Side-chain edits in a minibinder against a peptidase C39 family protein

The target is a peptidase C39 family protein from Lysobacter, and the sequence used here may represent a single domain of it: MIRRKIQEDATGCGLACVAMLGGIGYAQARVLARQLGVGPHDRVVGRGDQARTVRNAYFSDARQLRRMLKLLGLHAGPERRLARWDALDRSGIAGINPNRREGSWHWVVYLHLHEGGCVFDPNPRVRSERRTDFGRMKPHCFIPVARA

The starting design is a minibinder of 66 residues: QERRFSLDEAIALVAQLVDPDNAERMERLARRVLRRAIRQGKLPNSSKLDESDHARFFALFRAEVQ

This is the structural model for those sequences.
């Protein structure tokens, strides 16, 4: 049974998704991230006069998430574009609400259940345990995840 | 590029992943599990583990702790 875990770093949504699927705590996901060089890093986001530094960031891309999941005994398939939520037929990690200016998005866990899919969102400002308000989450990409 | 782990790095990591509050005890147990797995041919007799071997070590250790 997957339980929602809350990210403890502003840029740690991917780590929280790994923690949820891998059955480890957020702090343990941070340890794993450090071992794999996922973070922490100081990262410049934006361009030109709009550029800013995000200190001690744990931004994660699909390749890094797949490596973390592999070390926890899970199989993560290749990242693919997600245009529509109803196209999903399996569980995994979805990227949502892309910010084209900063080249970033938010990672969430999608569970594919026979009664209908739901999202576990690690954002601490989200009040619900499970999200089904798919119209409010702009899909971007998806990483299918299963037991290895 | 695939990460390789020294045996000590792998032991420390799996110990932290399973029970960080009992690190010394977990490392001792993880070392025994690793030695047994190598003796049994479940892991290679090598000074380093690749990511697949590390994942197998983690699974064996997690099962032992339960």
């Amino acid at each position: 049974m997957i339980r929602r875990k809350i990210q403890e770093d502003a840029t740690g949504c991917g780590l929280a998704c790994v923690a949820m699927l891998g059955g480890i705590g957020y702090a343990q996901a941070r340890v794993l991230a450090r071992q794999l060089g996922v973070g922490p890093h100081d990262r410049v986001v934006g361009r030109g006069d709009q550029a800013r530094t995000v200190r001690n960031a744990y931004f994660s891309d699909a390749r890094q998430l797949r490596r973390m999941l592999k070390l926890l005994g899970l199989h993560a398939g290749p990242e693919r574009r997600l245009a529509r939520w109803d196209a999903l037929d399996r569980s995994g990690i979805a990227g949502i609400n892309p910010n084209r200016r900063e080249g970033s998005w938010h990672w969430v866990v999608y569970l594919h259940l026979h009664e209908g899919g739901c999202v576990f969102d690690p954002n601490p400002r989200v009040r619900s345990e499970r999200r089904t308000d798919f119209g409010r989450m702009k899909p971007h990409c998806f990483i299918p995840v299963a037991r290895a | 590029q695939e990460r390789r782990f020294s045996l000590d790095e792998a032991i420390a990591l799996v110990a932290q992943l399973v029970d960080p509050d009992n690190a010394e005890r977990m490392e001792r147990l993880a070392r025994r599990v690793l030695r047994r797995a190598i003796r049994q041919g479940k892991l290679p007799n090598s000074s380093k583990l690749d990511e697949s071997d590390h994942a197998r070590f983690f699974a064996l250790f997690r099962a032992e702790v339960q």

The site on the target is mostly helical. One stretch supplies Q28, V31, L32, Q35 and L36, another supplies R67, K70, L71 and L72, and loops add G22, G23, I24 and G73. The surface thus mixes aliphatic side chains with amides, positive charges and accessible backbone. All structures described here, and all judgements of whether an edit helps, harms or preserves binding, are computed rather than measured.

In the starting model, binder loop residue R3 hydrogen-bonds to the backbone of target Q35 and rests against L36. From the binder's first helix, L13 meets target Q35 and L17 meets target Q28. Binder F5, in a loop, joins E51, H54 and A55 of the third helix around target L71. That helix also pairs E51 with target R67, S52 with target K70, F58 with target L72, and R62 with the target backbone at G22 and G23. Each mutant is made from, and compared with, the best design so far, called the parent sequence.

The way I read the prediction, the pair of edits L7N and S52T is a gain for binding. Position 7, in the binder's first helix, makes no lasting contact with the target as either leucine or asparagine. At position 52, threonine keeps the hydrogen bond that serine makes to target K70 while adding a methyl group. These contacts do not explain the gain, and neither edit can be credited alone. Both are carried forward.

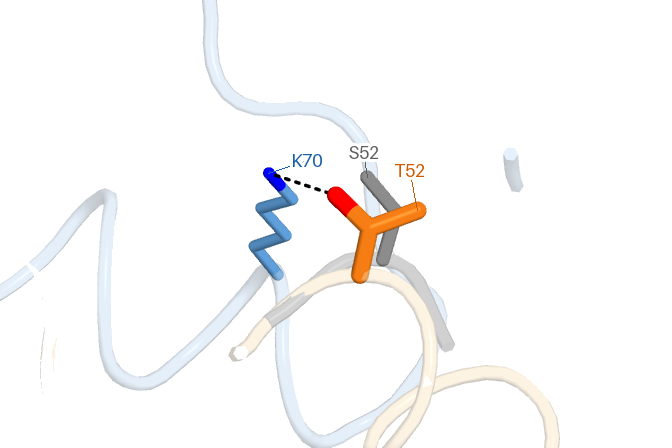
The S52T edit beside target K70, with the old side chain in gray, the new one in orange and the target's residues in blue. Here and below, any dashes link polar atoms that lie close in one sampled model; the discussion ignores those that don't recur across predictions.

With A55I and R62F, predicted binding comes out far weaker than for the parent sequence. In the parent, binder A55 lies against target L71, and binder R62 bonds to the backbone of target G22 and G23; the mutant cannot be placed reliably on the target. A branched isoleucine may crowd the space around position 55, and phenylalanine cannot supply arginine's hydrogen bonds, but this mutant does not separate the two effects. Neither edit is kept.

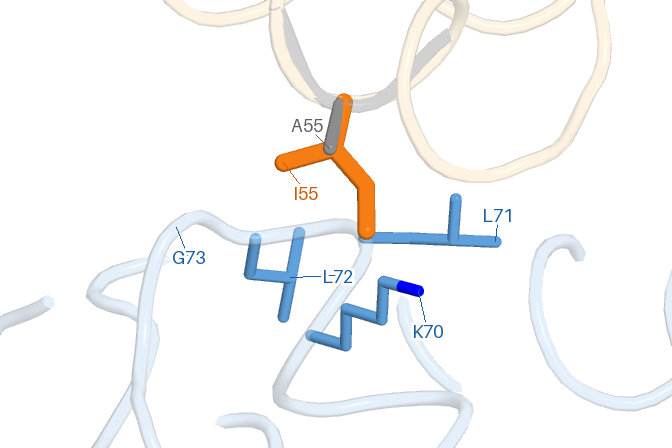
The A55I edit, with the mutant laid onto the parent's pose, beside target K70, L71, L72 and G73.

The binder with H54F is predicted to outbind the parent sequence by a wide margin. Both rings at this third-helix position lie against target L71, and binder E51 now also presses against target R67. Phenylalanine lacks the polar nitrogens of histidine, which are costly to shield from water without a bonding partner, so it probably makes a better neighbour for a leucine. H54F joins the parent sequence.

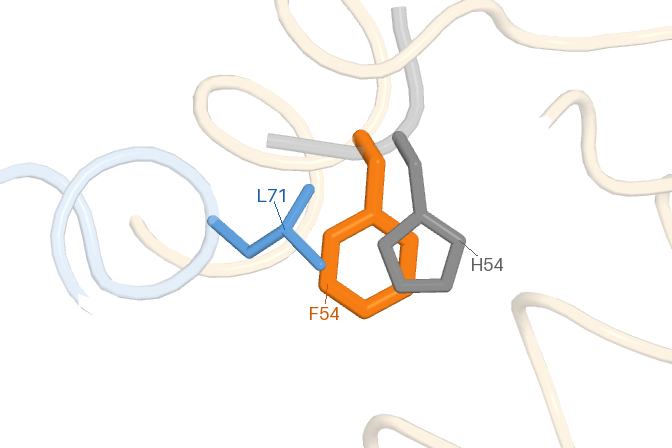
The H54F edit beside target L71.

The S47P variant shows essentially unchanged binding in the calculation. Neither serine nor proline at this binder loop position holds a contact with the target. Proline restricts the backbone, which the loop seems to accept without benefit, and the parent keeps its serine.

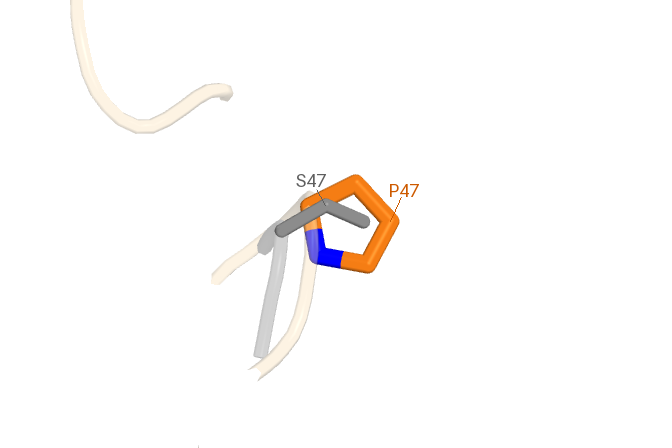
The S47P edit, with no target residue near enough to be drawn.

As I read the model, A55G is a gain for binding. Alanine in the binder's third helix rests on target L71, whereas glycine only grazes target K70, L71 and G73. Meanwhile, binder E51 shifts its packing from target R67 to K70. Glycine usually costs a helix some stability, so one possible explanation is that removing the methyl group lets this helix settle more favourably against the target. The edit is carried forward.

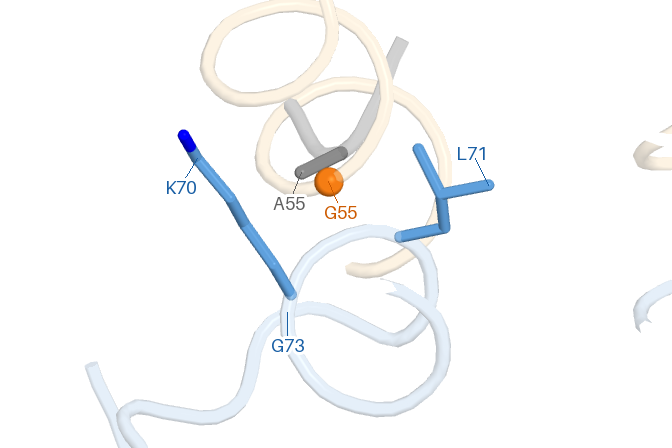
The A55G edit beside target K70, L71 and G73.

With R62T, computed binding comes out about equal to that of the parent sequence. The short threonine gives up arginine's hydrogen bonds to the backbone of target G22 and G23 and finds no regular partner, while binder L17 gains contact with target I24. Either those bonds contribute little or the new contact offsets their loss. The parent retains R62.

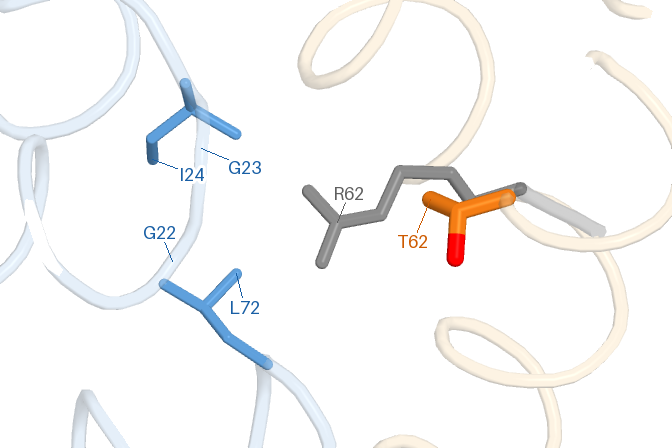
The R62T edit with target G22, G23, I24 and L72.

The binder with L17S is predicted to fall far short of the parent sequence. Leucine at this first-helix position lies against target Q28 and L32, but serine reaches only Q28. Binder Q16 also loses its packing against target V31, as does binder E51 against target K70. A small polar side chain probably cannot replace the hydrophobic contact between the leucines, and the losses elsewhere suggest that L17 helps to seat the whole binder. The edit is discarded.

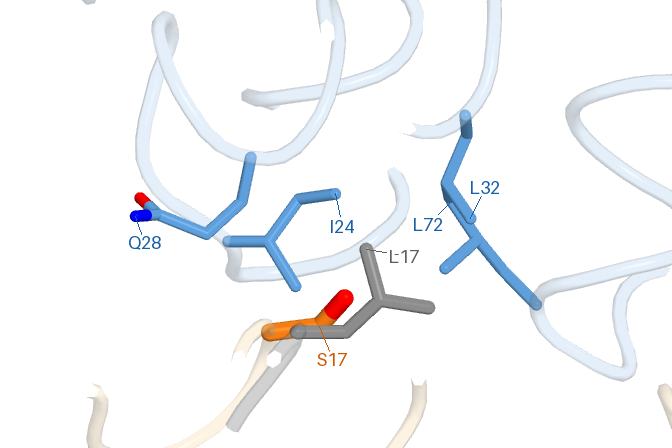
The L17S edit with target I24, Q28, L32 and L72.

The F5T variant shows much poorer predicted binding. In the parent, F5 extends from a binder loop onto target L71; with threonine, the model finds no dependable arrangement of the complex. The smaller, more polar side chain presumably cannot cover the leucine as the aromatic ring does. F5 stays.

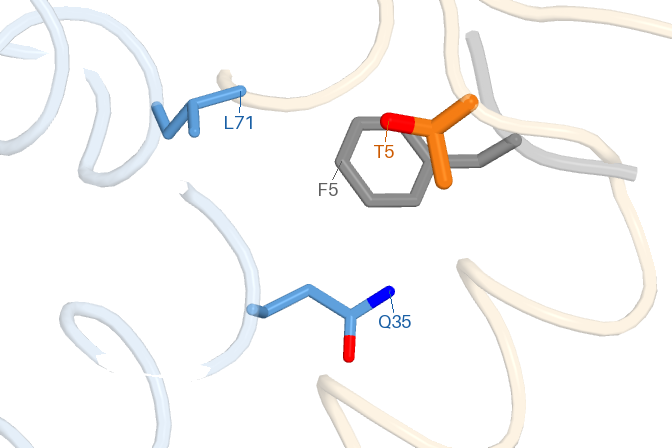
The F5T edit with target Q35 and L71.

I take Q1G to be a non-event for modelled binding. The binder's first residue only brushes target R67 as glutamine and has no persistent contact as glycine. There seems to be little to lose at this end of the chain, and the edit is not adopted.

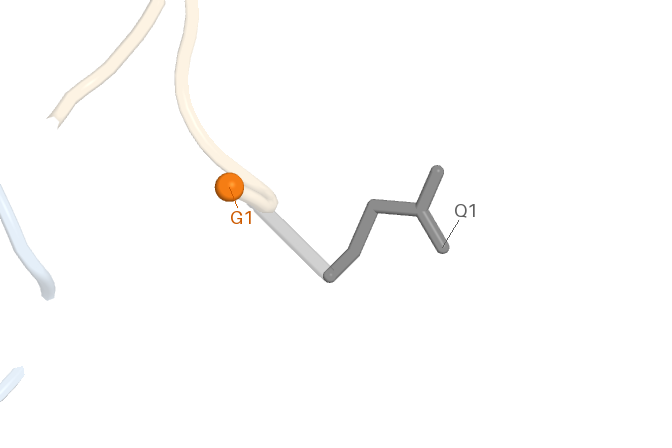
The Q1G edit, with the parent binder laid onto the mutant's pose and no target residue close enough to show.

With T52Q, binding is expected to be about level with the parent sequence. Threonine in the third helix hydrogen-bonds to target K70, whereas glutamine makes only glancing contact with it. Binder E51, however, gains a salt bridge to the same lysine, so one polar interaction may stand in for another. The parent keeps T52.

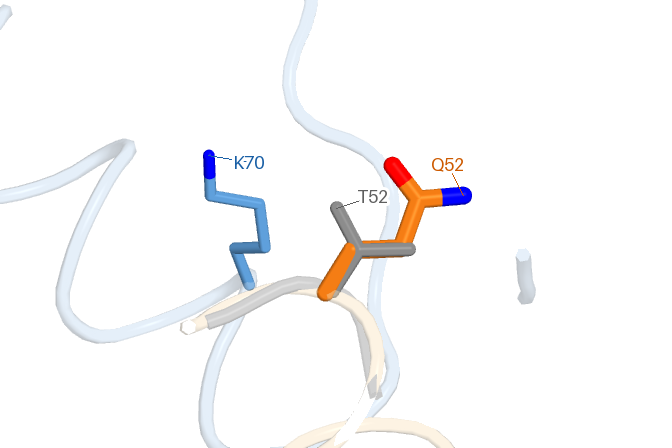
The T52Q edit beside target K70.

The binder with Q16M and E51Y greatly underperforms the parent sequence in the prediction. In the first helix, Q16 rests on target V31, while methionine merely skims target Q28. In the third helix, tyrosine lies against target L36, R67, K70 and L71 but cannot form glutamate's salt bridge to R67, and binder R3 loses its contact with target L36. The missing charge pair is a plausible cause, though the change at position 16 could matter as much. Both edits are dropped.

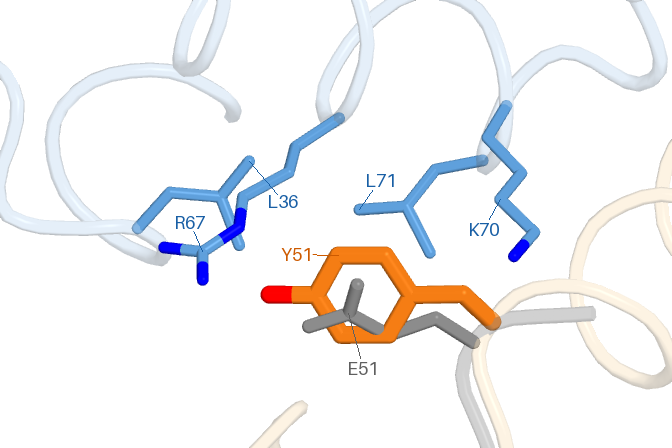
The E51Y edit with target L36, R67, K70 and L71.

The R62N variant shows about the same computed binding as the parent. Like threonine, asparagine loses the bonds to the backbone of target G22 and G23 and makes no stable contact of its own. Binder L17 again picks up target I24, and binder E51 gains packing against target R67. This supports the view that the arginine is dispensable, although the edit is not taken up.

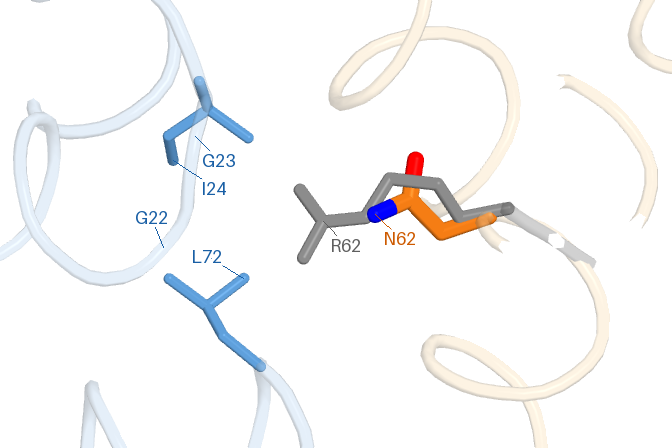
The R62N edit with target G22, G23, I24 and L72.

On my reading, R4E makes no real difference to predicted binding. This binder loop position has no sustained contact with the target in either form, which probably explains why even a reversal of charge is tolerated next to F5. The parent is unchanged.

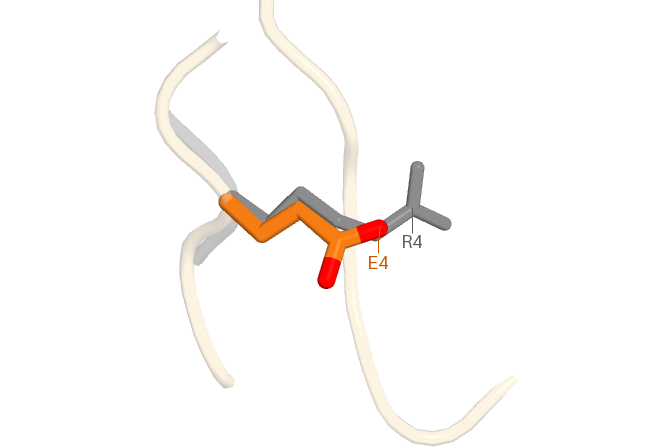
The R4E edit, with no target residue within drawing distance.

With R3S, modelled binding comes out close to that of the parent sequence. Arginine in this binder loop hydrogen-bonds to target Q35 and lies along L36. Serine bonds instead to target R67, while binder F5 gains contact with target Q35. The loop appears able to exchange one set of interactions for another of similar worth, and R3 is retained.

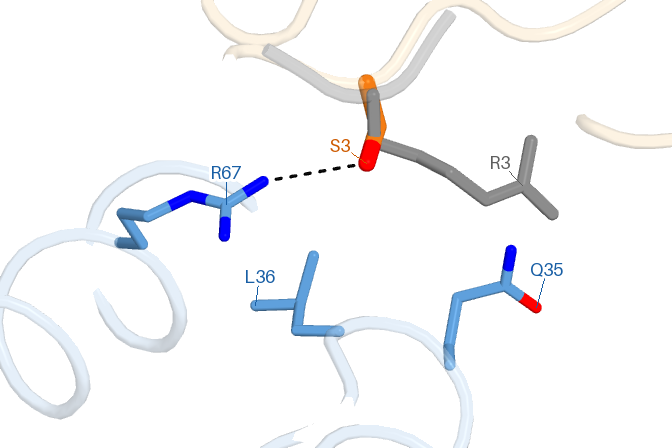
The R3S edit with target Q35, L36 and R67.

The binder with R62Y is predicted to match the parent sequence. Tyrosine rests on target G23 and keeps a hydrogen bond to its backbone, though not to that of G22. Binder L17 and E51 gain packing against target I24 and R67 respectively, while binder R3 leaves target L36. The edit is not kept, but the tolerance of an aromatic ring here points, without proof, to A55I as the larger problem in the earlier mutant containing R62F.

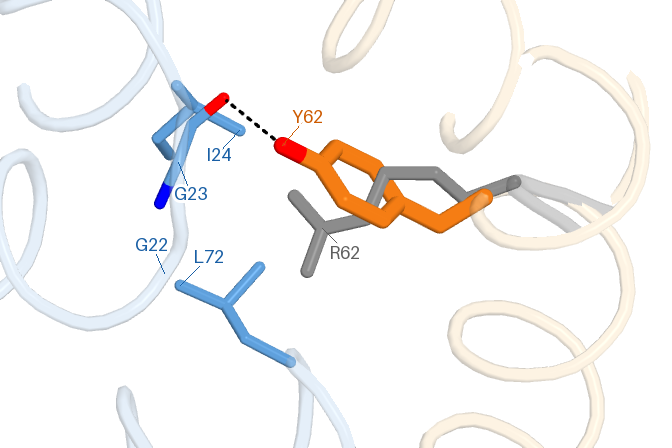
The R62Y edit with target G22, G23, I24 and L72.

The variant with F5M and Q16H shows far poorer binding in the calculation. The parent sets F5 against target L71 and Q16 against target V31, whereas the mutant's placement is too uncertain for contacts to be assigned. Flexible methionine may be a poor substitute for the ring, in keeping with F5T, but histidine at position 16 could also be responsible. Neither edit is carried forward.

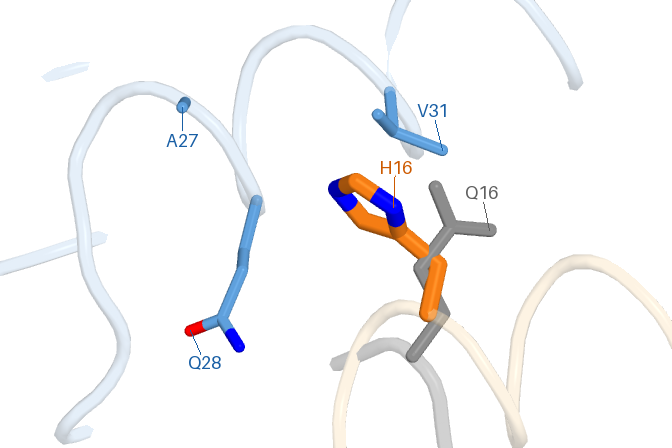
The Q16H edit with target A27, Q28 and V31.

The way I see it, Q1M is neutral for predicted binding. Methionine, like glutamine, makes only marginal contact with target R67 from the binder's terminus. Together with Q1G, this suggests that the side chain here matters little, and the parent keeps Q1.

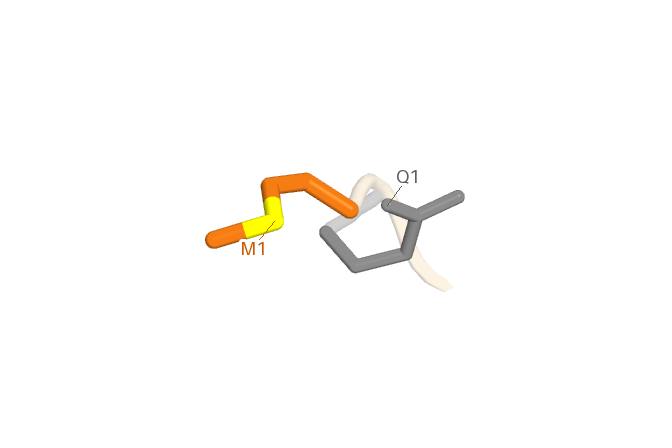
The Q1M edit, with no target residue near enough to appear.

The best design overall carries L7N, S52T, H54F and A55G. It is predicted to bind far better than the starting design, and its interface is modelled with confidence. Its sequence is: QERRFSNDEAIALVAQLVDPDNAERMERLARRVLRRAIRQGKLPNSSKLDETDFGRFFALFRAEVQ

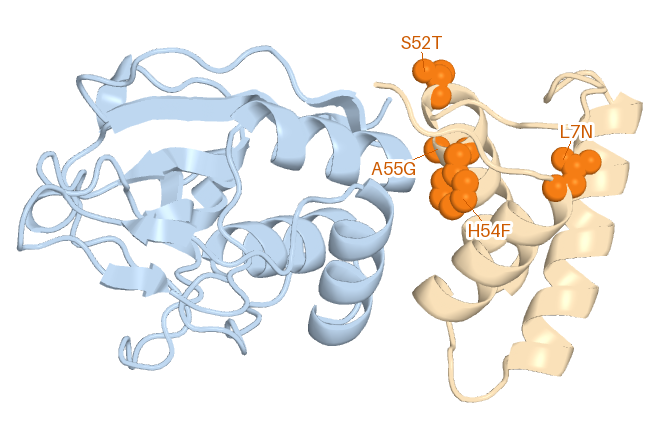
The whole final complex, with the target in pale blue, the binder in pale orange and the side chains that differ from the start as orange spheres.

Against this target, the predictions favour hydrophobic cover for the leucines of the site. Binder positions 5 and 54 do best with phenylalanine against target L71, and position 17 with leucine against target Q28 and L32; each preference rests on an edit made alone. Binder L13, P20 and F58 also meet the target, at Q35, Q28 and L72 respectively, but their importance is untested. At binder position 55, the predictions prefer glycine to alanine, and bulk is probably best avoided.

Around this core, the predictions favour keeping binder E51 paired with target R67 and binder Q16 against target V31, although the evidence for both comes from combined edits. The same caution applies to binder N7 and T52, which improve the prediction as a pair. Binder positions 1, 3, 4, 47 and 62 accept the substitutions tried, and position 52 accepts glutamine, so a modelled hydrogen bond need not mark an essential residue. What the predictions most clearly disfavour is a small polar side chain in place of the binder's F5 or L17.